Side-chain changes in a minibinder against pyridoxamine 5'-phosphate oxidase

The target is pyridoxamine 5'-phosphate oxidase from Streptomyces.

Target sequence: MYGNDGFRELDRRECLERLAAAVVGRVVFTQEALPAVLPFRFWLDRDGAVVLRTSSVSEMARAVDGAVVAFEADEVDAAAHAGWSVVVTGVASVIADAAERERLRERGPRSRVSWPGEIFVRITPELVTGRELLAGTVDGVRLSR

Starting binder sequence: SDDLEARIAELERQLERLERDFFEELRKLRERYEEAKRRGDGDAAAKALKRIKRLIIYGVVAYIEISWMIHILIVILLH

Predicted structure:
Amino acid sequence: MYGNDGFRELDRRECLERLAAAVVGRVVFTQEALPAVLPFRFWLDRDGAVVLRTSSVSEMARAVDGAVVAFEADEVDAAAHAGWSVVVTGVASVIADAAERERLRERGPRSRVSWPGEIFVRITPELVTGRELLAGTVDGVRLSR
Amino acid sequence: SDDLEARIAELERQLERLERDFFEELRKLRERYEEAKRRGDGDAAAKALKRIKRLIIYGVVAYIEISWMIHILIVILLH
Repeated sequence: MYGNDGFRELDRRECLERLAAAVVGRVVFTQEALPAVLPFRFWLDRDGAVVLRTSSVSEMARAVDGAVVAFEADEVDAAAHAGWSVVVTGVASVIADAAERERLRERGPRSRVSWPGEIFVRITPELVTGRELLAGTVDGVRLSR
Repeated sequence: SDDLEARIAELERQLERLERDFFEELRKLRERYEEAKRRGDGDAAAKALKRIKRLIIYGVVAYIEISWMIHILIVILLH
């Protein structure tokens, strides 16, 4: 469905398709009751959960365990006048179980670096919202130039 | 483009309203948190803090969503 400004709201399936093709996003979380934003490589679990790999000494990992966070990824293609943005909001969990860590590691990109204290954070996709802009939609809006 | 500039201006007004509403709600929640702390009500203080954290997350998300829409329109306008 298109709005008057040319942006189309994406449904959950469309949002997850965009995320599946992306590599980097940013986590929005709270630290000492203040907002924080950090970029991460990520991948998706089968249910659309966002998975991050980080260090066990990470301040982010300690701050987010059991807390509501958001994760955002986007693309902008200026030449095509197109782009999308997707936000996943939900509770983050630091994954402690060894079998679960191995399963998540195997679904993600291979790491060339052995991380002492490698841990995984999983963000449950409680809310998934997204919007996109397509070149044809922008062209229609600009016909009155 | 007058149409694109009008859409950007409308989104900028939405962002301004969002900011006003966010800081007003944050002020109210912080007052509730401080009151609970002053009276020694640990459960009420914890509840208020949880609401503050949620307000921050949802507020930043809303800001990012609107800001992204402004950003891509500006890129198109200048391109």

The structures and binding effects described here, however plausible, are computed predictions and have not been measured.

1. The first design makes the changes I72A and I76V in helix 2 of the starting binder, which serves as the parent until bettered. I72 lies against target F7, V76, A82, G83 and L133, and I76 against target H81. Relative to the parent, the pair gives an equivalent predicted binder and is not kept. A72 retains only target F7, while the new valine meets target H81 and V138, and binder L4 reaches target L143. The full bulk of I72 seems dispensable in this combination.

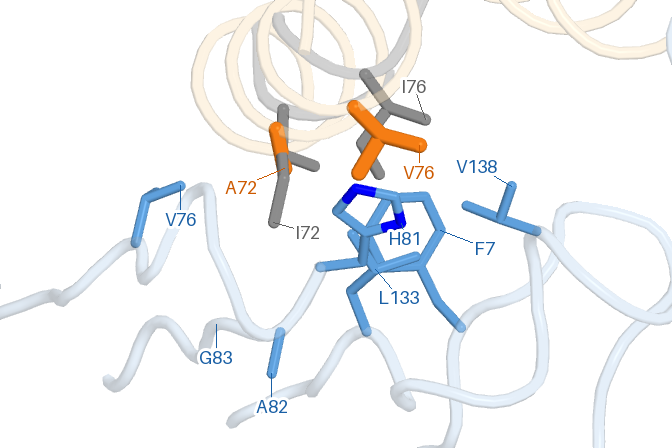
I72A and I76V near target F7, V76, H81 and V138, with old side chains gray, new ones orange and target residues blue. Only one of the repeated predictions is pictured each time, with dashes for its possible hydrogen bonds; the description keeps to bonds found in a majority of the models.

2. D3E lengthens an acidic residue in helix 1 that only grazes target S144. Once it is introduced, the binder is predicted to be neither tighter nor weaker, and the parent stands. E3 approaches the like charge of target D139, and binder R7 trades its salt bridge with target D5 for a hydrogen bond to that residue's backbone. Together these shifts appear to matter little.

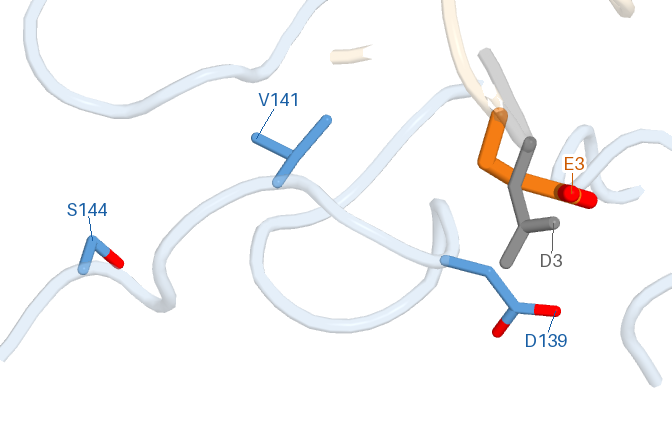
D3E with target D139, V141 and S144.

3. W68V replaces a helix 2 tryptophan that spans target F7, D74, V76, G83, W84, S85 and R131. Applied to the parent, the change disfavors predicted binding and is dropped. The valine touches only target D74 and S85, probably because a small branched side chain cannot cover the surface that the broad indole ring buries.

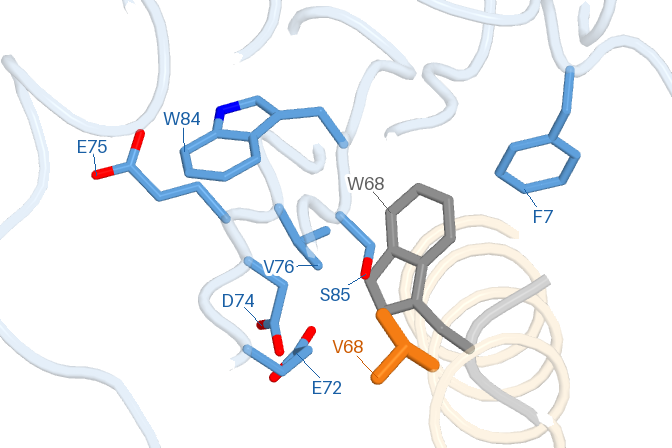
W68V among target F7, D74, V76, W84 and S85.

4. I64E, I76K and H79Q alter helix 2 and the binder's tail, where the original residues contact target E72, H81 and A78, respectively. Following these changes, the complex shows greatly impaired predicted binding, and the parent is retained. The variant cannot be placed reliably on the target, so its contacts are unknown. Repulsion between E64 and target E72 is plausible, but cannot be separated from the other changes.

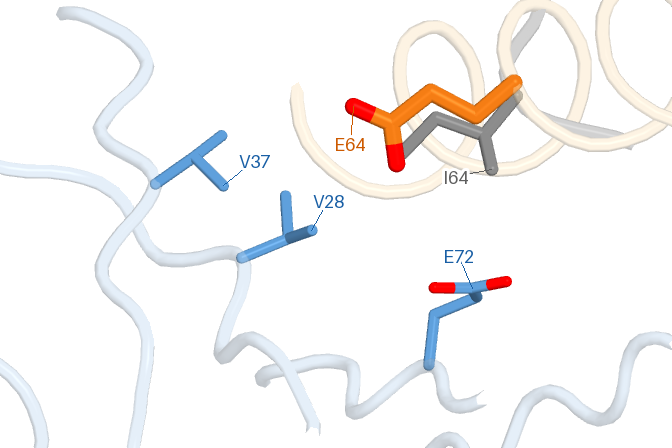
I64E laid onto the parent's pose, beside target V28, V37 and E72.

5. I72Y puts an aromatic ring where isoleucine nestles among target F7, V76, A82, G83 and L133. The binder with I72Y is predicted to underperform the parent by a wide margin and is discarded. No dependable bound arrangement emerges. Since alanine is tolerated here in design 1, the likely difficulty is that tyrosine is too large for the space.

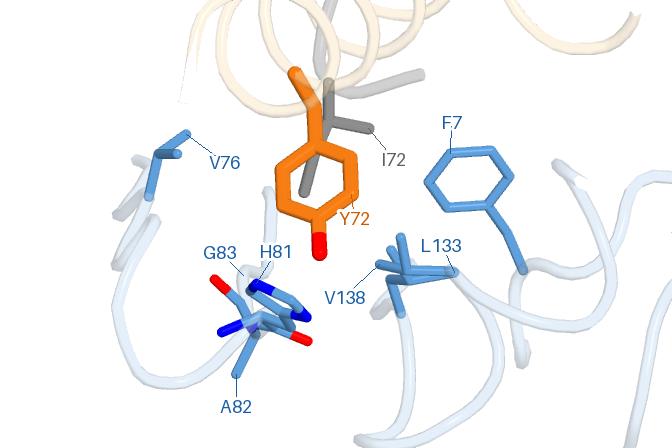
I72Y with target F7, V76, A82, G83 and L133.

6. K53Q removes the charge from a helix 2 residue resting on target T30. In this variant, predicted recognition of the target is better, and it becomes the parent. Q53 still meets T30, while binder Y33 and L49 gain target A33 and binder R30 gains target L34. Binder I57 loses target F29 and T30. A neutral amide may let both helices settle closer to the target loop bearing A33.

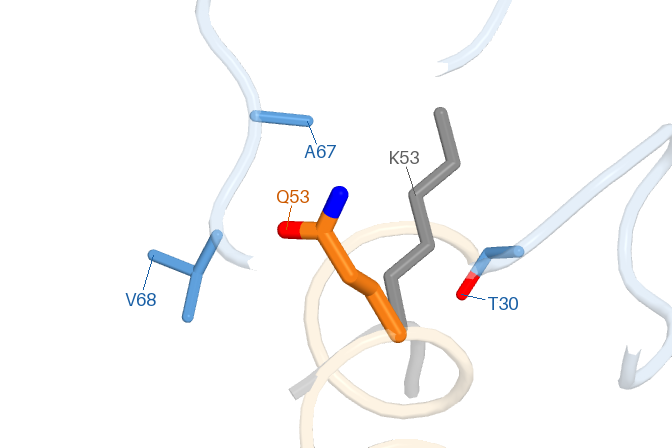
K53Q beside target T30, A67 and V68.

7. Q14E changes a helix 1 residue with no lasting target contact, and I57A shortens a helix 2 residue touching target V28, V68 and V69. Relative to the parent, the pair yields a better predicted binder, and both are carried forward. A57 keeps target V68 and V69, binder K50 hydrogen-bonds to the backbone of target G66, and binder Q53 and Y58 reach target A67 and V68, respectively. The smaller side chain may allow a closer approach, although Q14E could also contribute.

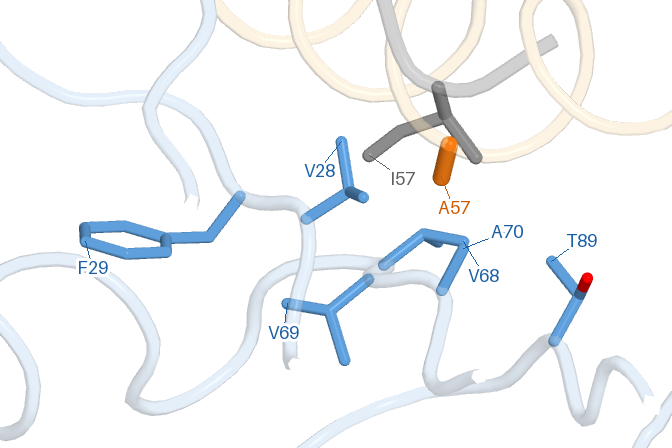
I57A facing target V28, F29, V68 and V69.

8. V75N places an amide late in helix 2, where valine contacts target V76 and A78. Once it is introduced, the binder is expected to become much weaker, and the change is rejected. N75 merely brushes target H81, and binder W68, I72 and H79 lose target V76, A82 and A78, respectively. A polar group seems poorly suited to this nonpolar patch and may loosen the neighboring packing.

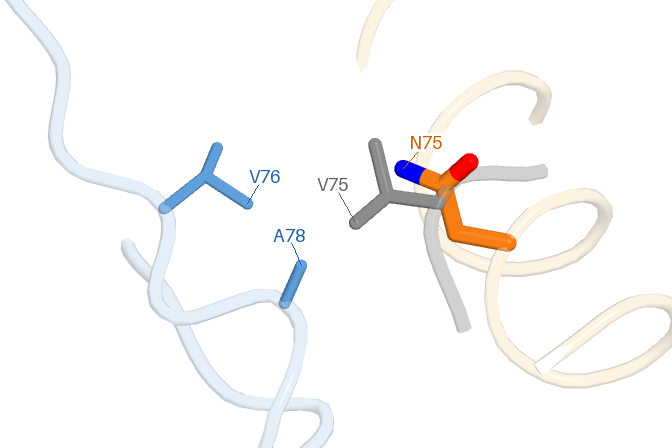
V75N next to target V76 and A78.

9. Y33K replaces the helix 1 ring that rests on target A33. Applied to the parent, it disfavors modelled binding, so tyrosine stays. K33 scarcely reaches that alanine, binder L49 loses it, and the hydrogen bond from binder K50 to target G66 disappears. The ring probably offers the target loop a flat support that flexible lysine cannot.

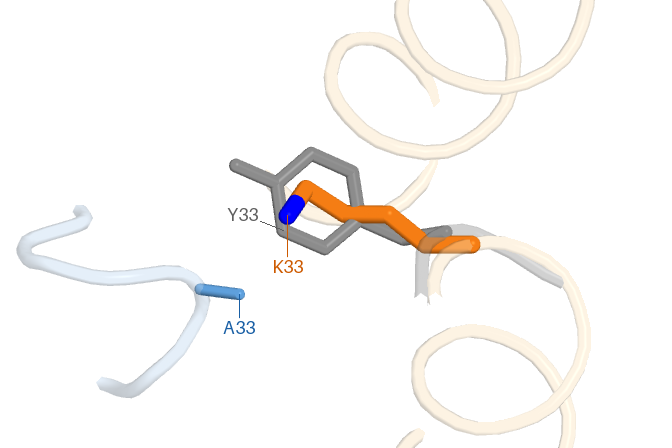
Y33K opposite target A33.

10. L4I and R7W in helix 1 accompany A57M in helix 2. In the parent, L4 touches target V138, R7 forms a salt bridge with target D5, and A57 meets target V68 and V69. Following the changes, computed binding is severely impaired, and none is kept. I4 retains V138, W7 exchanges the salt bridge for contact with target G6 and F7, and M57 adds target F29 and A70. Binder R30 and Y33 lose interactions with target A33 and L34. Methionine may wedge the partners apart, though the missing salt bridge could also matter.

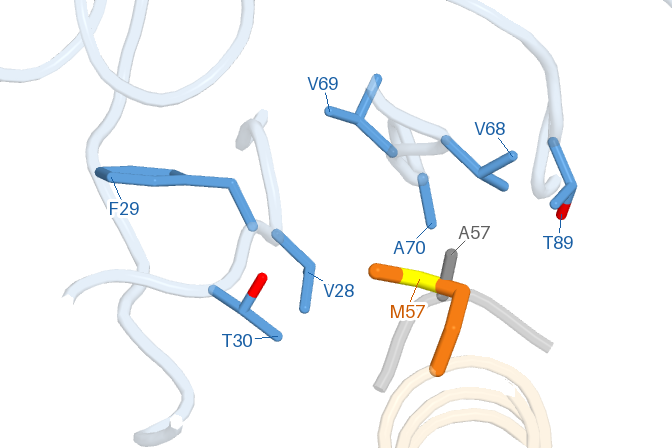
A57M among target F29, V68, V69 and A70.

11. I56N and W68N make two helix 2 positions polar. I56 lies on target T30, L34 and P35, while W68 covers the patch around target W84 and hydrogen-bonds to target D74. The binder with both changes falls far below the parent in predicted binding and is set aside. N56 hydrogen-bonds to target T30, and N68 to target E72, D74 and S85, but much nonpolar contact vanishes. Such bonds compete with water and apparently fail to repay the lost burial.

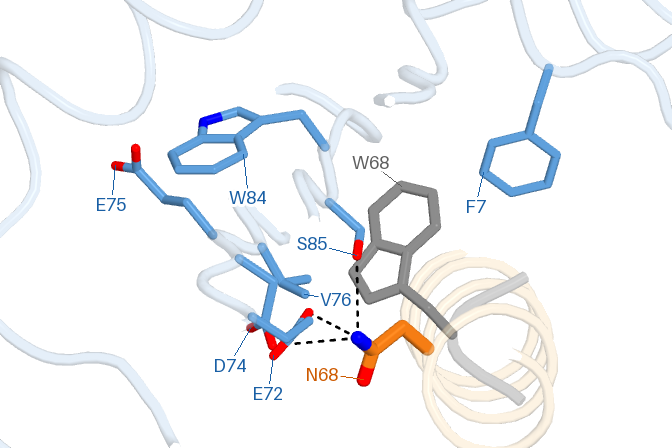
W68N with target E72, D74, W84 and S85.

12. E65D, M69D and I72Q run along helix 2. E65 hydrogen-bonds to target T129 and pairs with target R131, M69 touches target F7 and R131, and I72 occupies the site around target F7 and V76. In this variant, predicted recognition is far poorer, and the parent remains. D65 hardly reaches R131, D69 takes over the salt bridge, and Q72 keeps only target F7 and L133. Binder W68 also loses target D74. Burying polar groups near F7 is a likely cost, though no single change can be blamed.

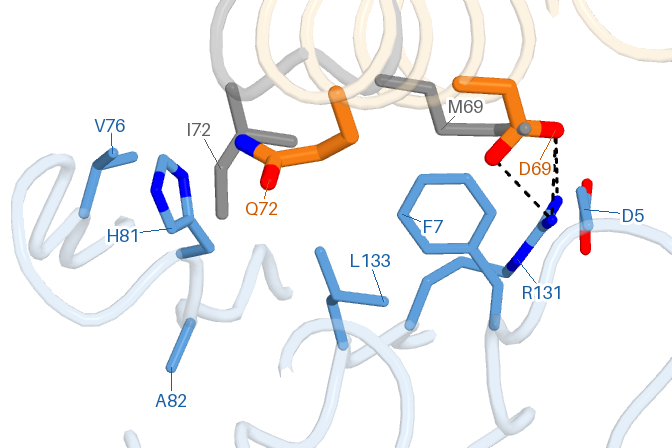
I72Q and M69D near target F7, V76, R131 and L133.

13. F22Y and L26K in helix 1 are combined with the reversion Q53K. F22 has no persistent partner, L26 contacts target P35, and Q53 contacts target T30 and A67. Relative to the parent, the set makes a much poorer predicted binder and is abandoned. Its position on the target is too uncertain to assign contacts. Restoring K53 presumably undoes the gain of design 6, and a charge beside P35 may add to the penalty.

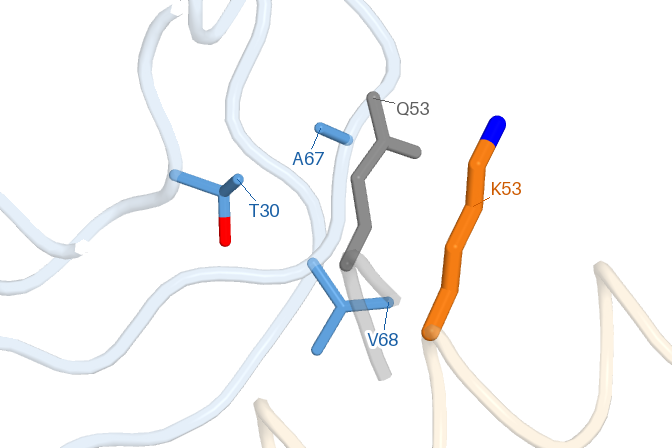
Q53K with target T30, A67 and V68.

14. M69V and L73Y change two helix 2 residues that share target F7, with M69 also touching target R131. Once they are introduced, the binder is predicted to become weaker, and neither is retained. Both new residues meet F7, but the valine loses R131, and binder I64 loses target V87. Methionine's reach may be useful, although the tyrosine's effect is not isolated.

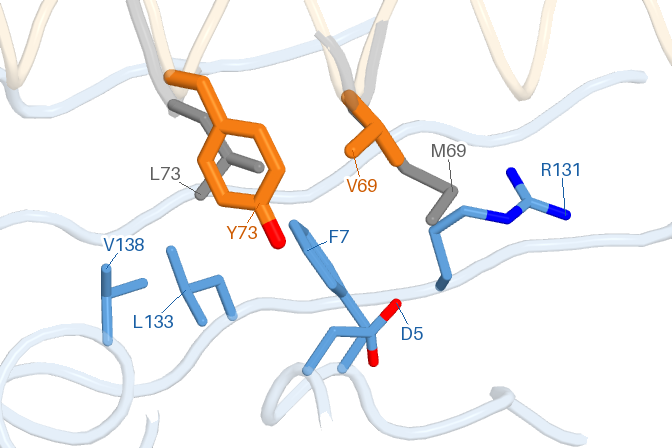
M69V and L73Y around target F7, R131 and L133.

15. A57G, V61M and L73H alter helix 2, where A57 contacts target V68 and V69, V61 contacts target V87, and L73 contacts target F7. Applied to the parent, they strongly disfavor computed binding and are dropped. G57 only skims the target, M61 extends to target L127 and T129, and H73 stays on F7. Glycine may both sacrifice packing and destabilize the helix, but either companion change could share responsibility.

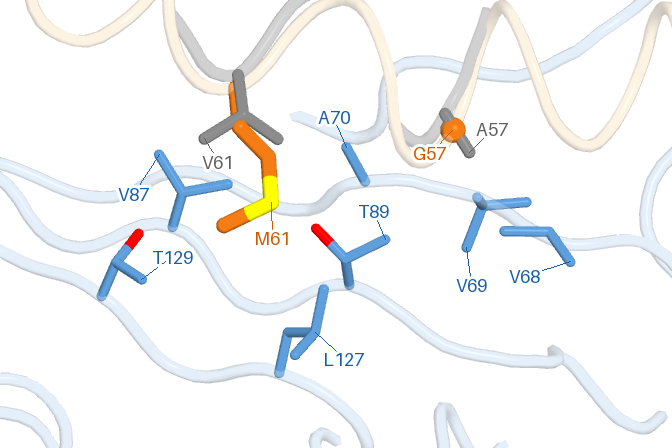
V61M and A57G facing target V68, V69, V87, L127 and T129.

16. L49Y, R54I and E65T also lie in helix 2. L49 touches target A33, R54 has no stable contact, and E65 bonds with target T129 and R131. Following these changes, the complex shows improved predicted binding, and this design becomes the parent. Y49 rests on target T30 and A33 and hydrogen-bonds to the latter's backbone, I54 meets target V68, and T65 touches R131 without a salt bridge. Binder W68 moves its hydrogen bond from target D74 to the backbone of target E75. Added packing plausibly outweighs the lost charge pair, but the credit belongs to the set.

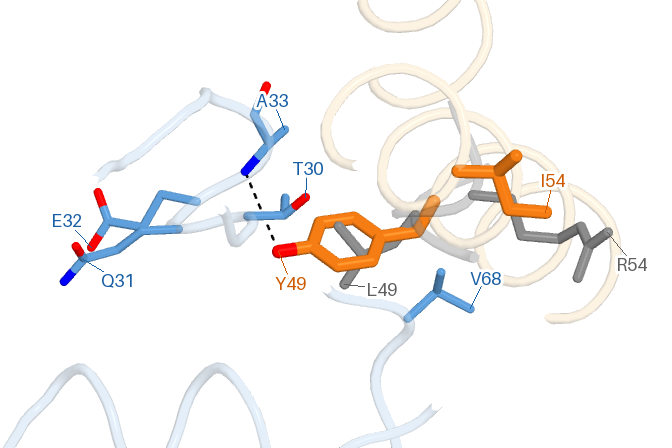
L49Y and R54I beside target T30, A33 and V68.

17. L4F enlarges a helix 1 residue in marginal contact with target L143. The binder with L4F matches the parent in predicted binding, and leucine is kept. F4 lies against target V138, and binder R30 gains a hydrogen bond to the backbone of target E32. The contacts do not explain why these additions bring no benefit.

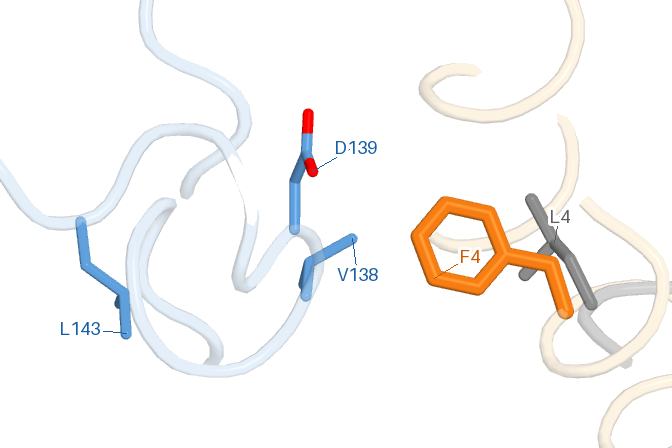
L4F near target V138, D139 and L143.

The best design overall is design 16, which carries Q14E, L49Y, K53Q, R54I, I57A and E65T. It is predicted to bind far better than the starting binder, through a confidently modelled interface.

Final binder sequence: SDDLEARIAELERELERLERDFFEELRKLRERYEEAKRRGDGDAAAKAYKRIQILIAYGVVAYITISWMIHILIVILLH

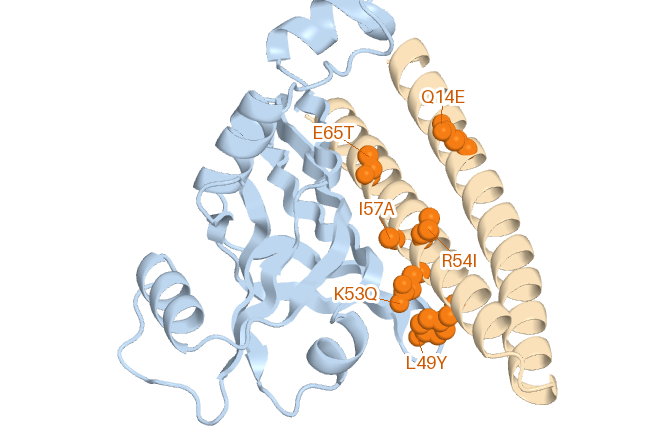
The whole final complex, with the target pale blue, the binder pale orange and side chains that differ from the start as orange spheres.

The predictions favor a largely nonpolar face on helix 2. Its clearest requirements are the broad ring of W68, over the patch around target W84, and a hydrophobic residue such as V75 against target V76 and A78. Binder M69, I72 and L73 surround target F7, with a small or medium aliphatic side chain preferred at 72. Binder I56, V60, V61 and I64 continue this face across the target's strands.

Around target T30, A33 and V68, the favored binder has neutral glutamine at 53 and tyrosine at 33. Alanine at 57, tyrosine at 49 and isoleucine at 54 are supported only in combinations, as is threonine at 65 beside target R131. Binder positions 3 and 4 appear to offer little. The predictions argue against shrinking W68, placing a large ring at 72 or making the hydrophobic face polar, even when new hydrogen bonds form. Less certainly, they also disfavor methionine or glycine at binder position 57 and an acidic side chain opposite target E72.